# Shaping a minibinder against Gar1

The target is the H/ACA RNA-protein complex protein Gar1 from Methanosarcinaceae.

Target sequence: MKRLGTVTHLHGQSCFVVKYDVIDSNASLYGMLNSQVIDKSVRPIGKVVTVFGSEKQPYFLVRIYRELKTAQIKNLVKEKVYIK

Starting binder: MKKIKEVLPVLSKTPEKPSISFIDQDGIEQAGISDGEAEWYFVLPSNSEESYRARIWYDPEEKAWWIEDEDEQ

Predicted starting complex, target first:
């Protein structure tokens, strides 16, 4: 389970913005595209669809699965999320 | 409307989801991702957890980039 970052906010009605905040990572940010995103309980949340920002401060856009309920979505804001 | 101080190299090069990163006049890094309309972006300041919608364009006569928040129109 690899840390993707921290959810900053909802973007539109169907996406999270995730701030990449892994300090000691040599991970390929482009290699995270299309990966399934999970929460700390290993529950599926969505899929990485975009990387943006600069090398100093990367961000990801995560498309949220339709199955997630509103309460689940709200509870994830400011929470750590992961891939695999 | 405000002049962008410096446009930065961006991580995403995908044409269907253009992005722009820049330094504003206050020295704050901003990360923009297209909202699907030409010249329009959702922009996230590096010191913020909220994005705002703005128009960003290049003026070739002034050789400068400009930004205008949606609320300033």
């Amino acid at each position: 389970m690899k840390r993707l970052g921290t959810v900053t906010h909802l973007h539109g009605q169907s996406c999270f913005v995730v701030k990449y905040d892994v300090i000691d990572s040599n991970a390929s940010l482009y290699g995270m595209l299309n990966s399934q995103v999970i929460d700390k309980s290993v529950r599926p949340i969505g899929k990485v669809v975009t990387v943006f920002g600069s090398e100093k401060q990367p961000y990801f856009l995560v498309r949220i699965y339709r199955e997630l309920k509103t309460a689940q979505i709200k509870n994830l804001v400011k929470e750590k999320v992961y891939i695999k | 409307m405000k002049k962008i101080k410096e446009v930065l190299p961006v991580l995403s090069k995908t044409p269907e989801k253009p992005s722009i990163s820049f330094i504003d006049q206050d020295g704050i890094e901003q990360a923009g991702i297209s909202d699907g309309e030409a010249e329009w972006y959702f922009v996230l300041p590096s010191n913020s957890e909220e994005s705002y919608r703005a128009r960003i364009w290049y003026d070739p006569e002034e050789k400068a980039w400009w930004i205008e928040d949606e609320d300033e129109q």

Every structure and binding effect here is predicted by computation, and none is measured experimentally.

## The sheet and the loop after strand 4

Q: What happens when the binder takes E29K and A31L, both in strand 3?

A: Predicted affinity falls sharply, and the starting design remains the reference. There, binder Glu29 hydrogen-bonds to target Ser54, and binder Ala31 rests against target Phe52 and Tyr59. The candidate cannot be placed reliably; a lost hydrogen bond, crowding by leucine, or both could be responsible.

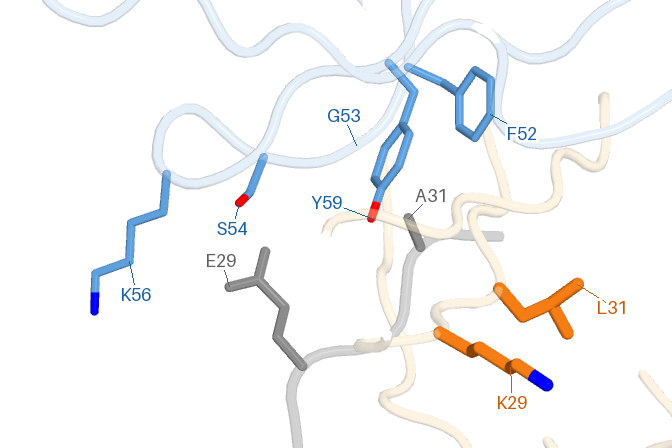
E29K and A31L near target Phe52, Ser54 and Tyr59, with old side chains gray, new ones orange and target residues blue. Dashes in these pictures mark polar contacts in a single prediction; some don't hold up in repeat predictions, and the text doesn't count them.

Q: How do the loop mutations E49N and S51A fare?

A: They are predicted to be beneficial and enter the reference. Binder residue 49 trades a backbone hydrogen bond to target His9 and a salt bridge with target Lys78 for a hydrogen bond to target Lys19. Binder Ala51 packs against target His9, where serine made a hydrogen bond, so that ring may suit a small nonpolar neighbor. Elsewhere, binder Leu11 gains contact with target Phe52, and binder Ser34 a backbone hydrogen bond to target His11.

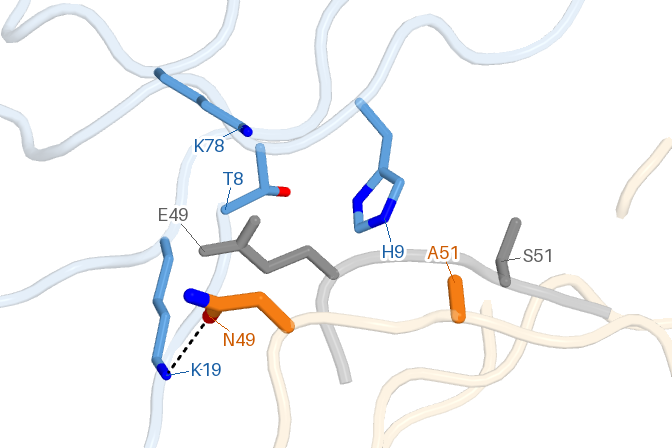
E49N and S51A beside target His9, Lys19 and Lys78.

Q: What about I33G in strand 3, with E50N in the loop?

A: Predicted affinity falls. Binder Ile33 lies against target His11 and Phe52, and glycine gives up that packing, probably the main cost. The binder's Ser34 also loses its hydrogen bond, while its Asn50 only grazes target Lys78.

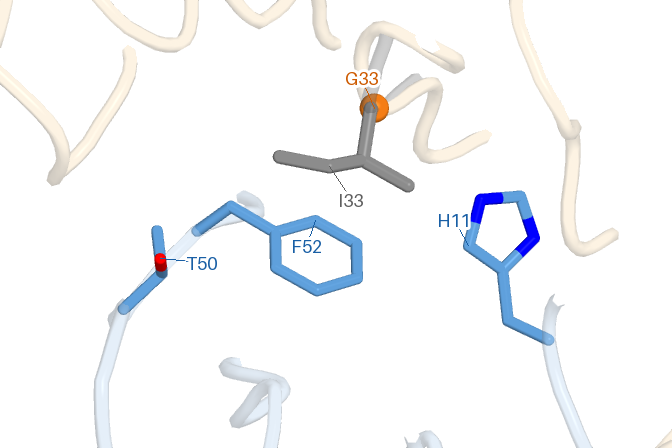
I33G with target His11, Thr50 and Phe52.

Q: Where do E29N in strand 3 and S46T in the loop lead?

A: To a large drop in predicted affinity, with no dependable binding arrangement. Binder Ser46 only skirts the target in the reference, so suspicion leans toward asparagine being too short to reach target Ser54, though neither mutation is tested alone.

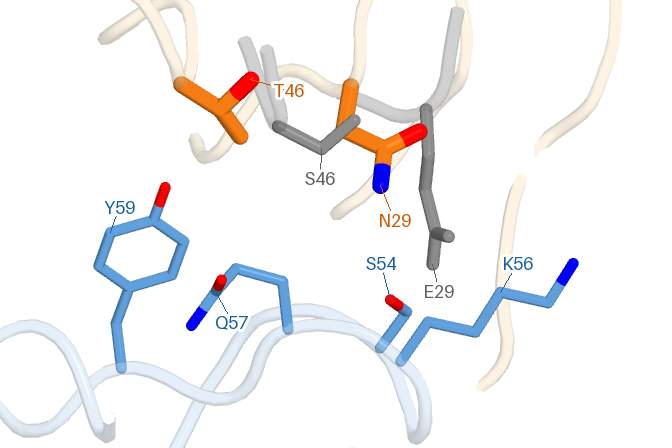
E29N and S46T near target Ser54, Gln57 and Tyr59.

Q: What follows from I33V in strand 3 and L44E in strand 4?

A: The pair is predicted to be strongly deleterious, and the complex becomes uncertain. Binder Leu44 sits against target His9 and Tyr59, where burying a carboxylate would probably be costly. Valine also offers less surface to target His11 and Phe52.

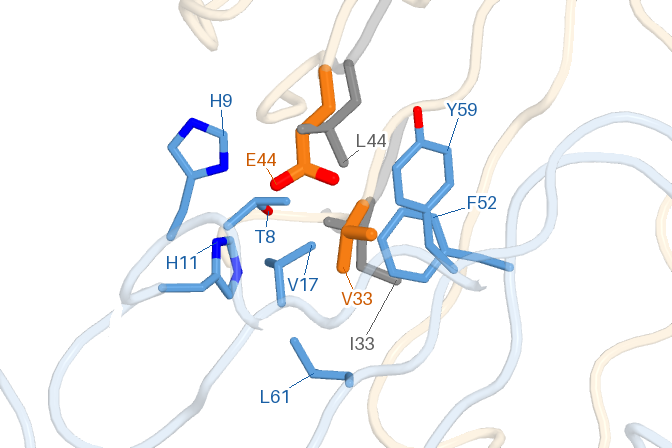
I33V and L44E among target His9, His11, Phe52 and Tyr59.

## The loop before strand 2 and the strands

Q: How does the binder respond to P9L and S12M in this loop?

A: Its predicted affinity declines. Binder residue 9 still just brushes target Gly53, and residue 12 loses its faint contacts. Between them, Leu11 loses its backbone hydrogen bond to target Tyr30 and its packing against target Val51 and Phe52, suggesting a shifted loop.

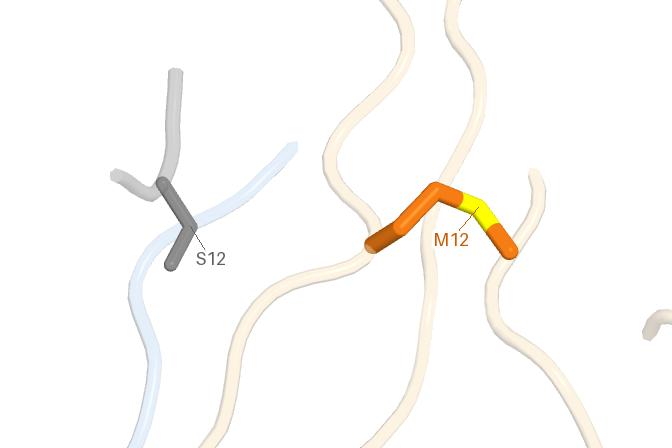
S12M, with no target residue near enough to draw.

Q: And the loop mutations P15T and D35H?

A: These are predicted to be deleterious. Light touches on target Thr50 and His11, respectively, disappear, and binder Leu11 leaves target Phe52. Such small changes explain little, although removing proline may loosen its loop.

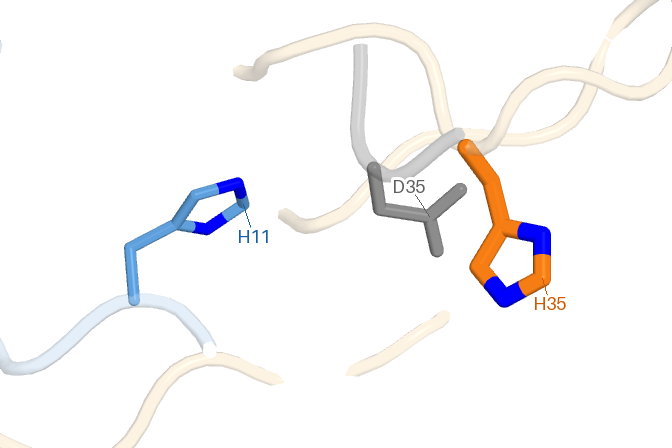
D35H beside target His11.

Q: What do K17Y in the loop and I33L in strand 3 bring?

A: Predicted affinity rises, making this candidate the reference. Binder Tyr17 replaces lysine's hydrogen bond to target His11 with packing against target His11 and Leu61. Binder Leu33 keeps isoleucine's partners, and binder Ser46 gains contact with target Gln57. A broad ring plausibly covers the partly nonpolar patch better than lysine, but either mutation may contribute.

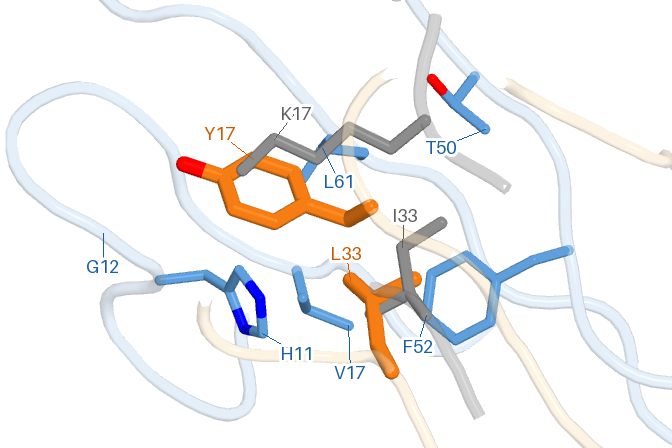
K17Y and I33L near target His11, Phe52 and Leu61.

Q: What comes of P9N in the loop and F42N in strand 4?

A: A steep fall in predicted affinity follows, without a trustworthy placement. In the reference, binder Phe42 lies against target His9 and His11, while binder Pro9 hardly reaches Gar1. Lost aromatic packing or lost loop rigidity could each matter.

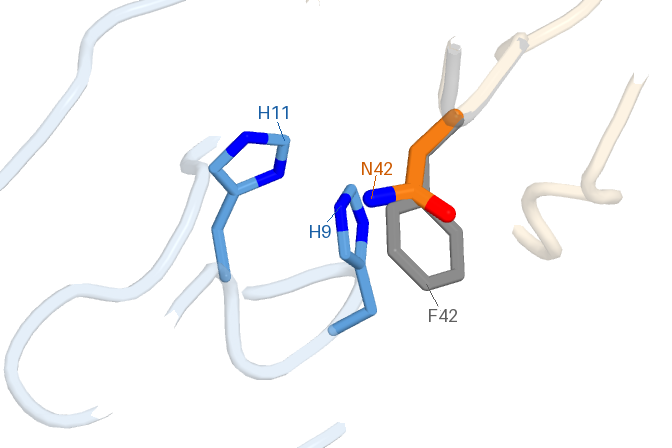
F42N with target His9 and His11.

Q: How about E16A in the loop and P45A in strand 4?

A: Together they are predicted to be highly deleterious, leaving the binding mode unresolved. Alanine cannot keep the salt bridge from binder Glu16 to target Arg63. Binder Pro45 makes little contact, but may shape the end of its strand.

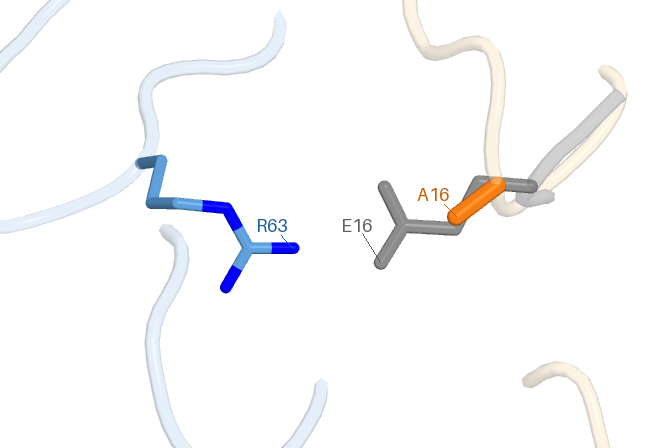
E16A beside target Arg63.

## The loop after strand 4, and strands 2 and 3

Q: What is the effect of the adjacent loop mutations S48Q and N49Q?

A: Predicted affinity drops. Both binder positions lose their hydrogen bonds to target Lys19, and binder Ser46 stops packing against target Gln57. Glutamine retains asparagine's amide, but its extra length may misplace it.

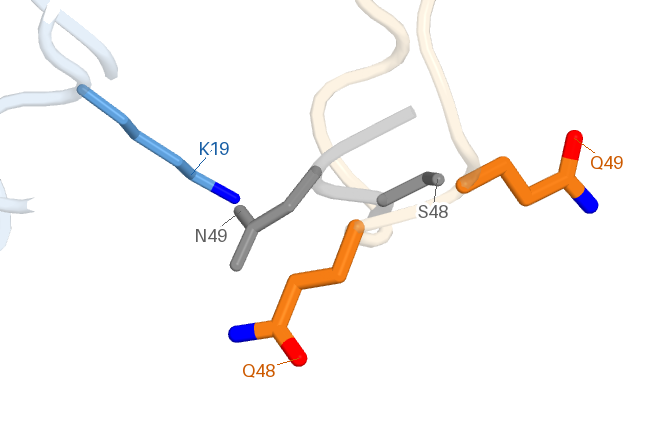
S48Q and N49Q near target Lys19.

Q: What if S21A in strand 2 accompanies N49D in the loop?

A: The combination is predicted to be deleterious. Binder Asp49 forms a salt bridge with target Lys19 and a backbone hydrogen bond to target Lys78, while binder residue 21 stays marginal. Apart from binder Ser46 again losing its packing, the contacts do not explain the decline.

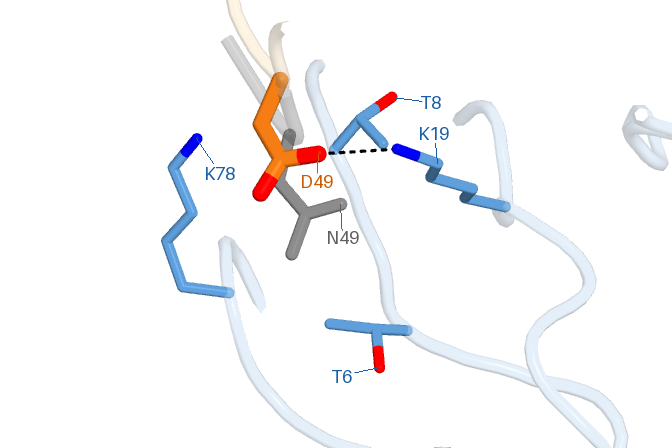
N49D among target Thr8, Lys19 and Lys78.

Q: How do S46H and E50A, in the same loop, compare with the reference?

A: They lower predicted affinity. Binder His46 keeps serine's contacts and adds a hydrogen bond to target Gln57, but binder Ala50 forfeits the salt bridge that glutamate makes with target Lys78 in this reference. That loss may outweigh the gain.

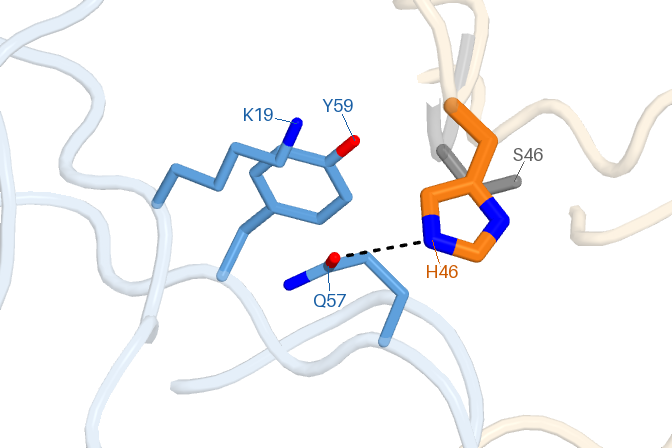
S46H with target Lys19, Gln57 and Tyr59.

Q: What results from S21T in strand 2 and E29D in strand 3?

A: Predicted affinity plunges, and no convincing complex emerges. Aspartate keeps the charge of binder Glu29 but may fall short of target Ser54. Alternatively, threonine's extra methyl may crowd the target's Gly53 loop.

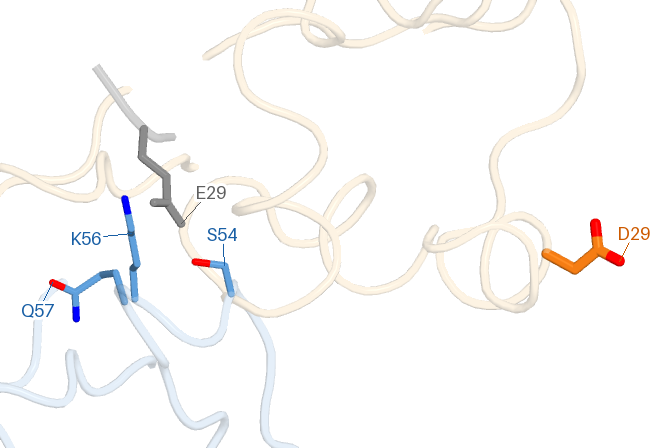
E29D near target Ser54, Lys56 and Gln57.

## The loop before strand 2, and strands 3 and 4

Q: Where do L11V in the loop and G32A in strand 3 leave the binder?

A: With lower predicted affinity. Binder Val11 keeps the backbone hydrogen bonds to target Tyr30 and Gly53 but no longer reaches target Pro58, suggesting that leucine's length matters. The binder's residue 32 has no stable contact either way, and its Ser46 loses packing against target Gln57.

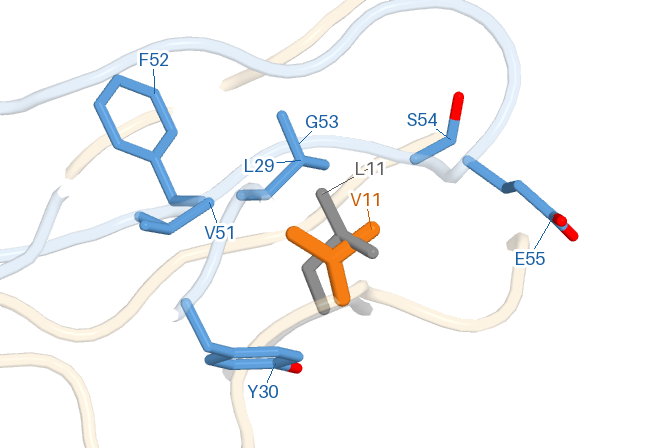
L11V beside target Tyr30, Val51 and Gly53.

Q: What do two tyrosines do, L44Y in strand 4 and E50Y in the following loop?

A: They are predicted to be deleterious. Binder Tyr44 leaves target Thr8 but adds target Val17 and Phe52, plus a backbone hydrogen bond to target Tyr59. These gains may not repay losing the salt bridge from binder Glu50 to target Lys78, and binder Ser19's contact with target Phe52.

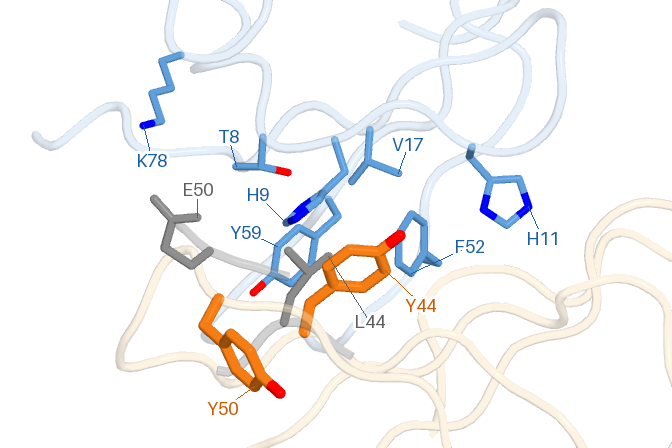
L44Y and E50Y among target His9, Val17, Phe52, Tyr59 and Lys78.

Q: And E16K with Y17R, in the loop before strand 2?

A: Predicted affinity goes down. Binder residue 16 loses its salt bridge with target Arg63, and binder Arg17 merely skims the patch that tyrosine covers. Binder Leu33 and Ser34 also lose contacts with target His11. Two positive side chains near a target arginine plausibly meet repulsion.

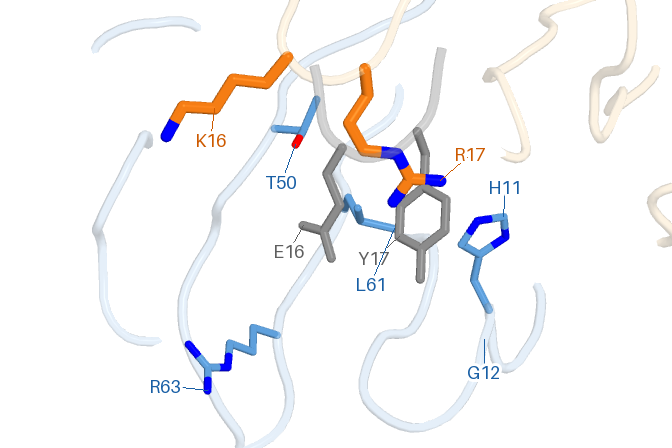
E16K and Y17R near target His11, Leu61 and Arg63.

Q: What happens with T14D in that loop and F42S in strand 4?

A: The pair is predicted to be beneficial and joins the reference. Binder Asp14 turns a glancing contact with target Thr50 into a hydrogen bond, while binder Ser42 gives up most packing against target His9 and His11. Some packing against target Phe52 and Gln57 also goes. The new bond may outweigh these losses, and an aromatic ring at binder position 42 appears dispensable here.

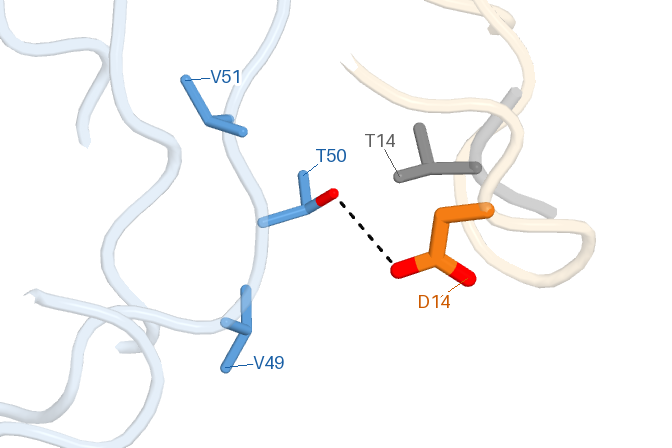
T14D with target Val49, Thr50 and Val51.

## The interface as a whole

This last candidate is the best overall, with predicted affinity far above the start. It carries T14D, K17Y, I33L, F42S, E49N and S51A.

Final binder: MKKIKEVLPVLSKDPEYPSISFIDQDGIEQAGLSDGEAEWYSVLPSNSNEAYRARIWYDPEEKAWWIEDEDEQ

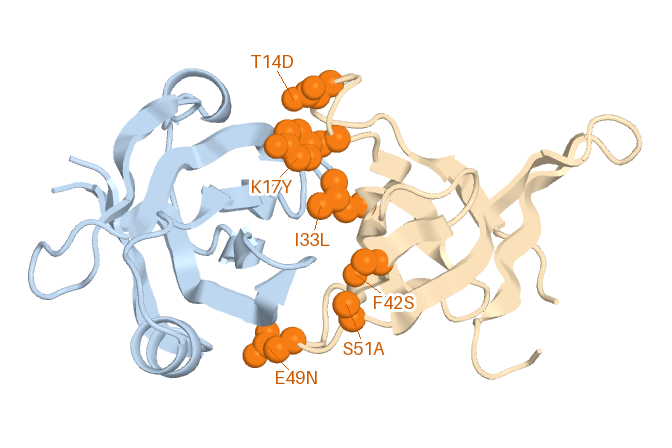
The final complex, with Gar1 pale blue, the binder pale orange and side chains that differ from the start as orange spheres.

Because the mutations come in pairs, preferences at single positions are inferences. The predictions favor a nonpolar binder face: small Ala31 against target Phe52 and Tyr59, Leu33 against target His11, Phe52 and Leu61, and Leu44 and Ala51 against target His9. In the loop before strand 2, they favor Leu11, long enough to reach target Pro58, and aromatic Tyr17, which finally covers target Val49, Thr50 and Leu61 and hydrogen-bonds to target Arg63.

Around this packing, they favor polar binder residues of suitable length: Asp14 for target Thr50, Glu29 for target Ser54, and Ser46 and Asn49 near target Lys19 and Thr8. They also favor retaining binder Glu16 and Glu50, although their salt bridges are not among the final contacts.

The predictions argue against replacing the binder's Glu29, shrinking its residues 11 or 33, placing an acid at 44, making both 16 and 17 positive, or removing the prolines at 9, 15 and 45.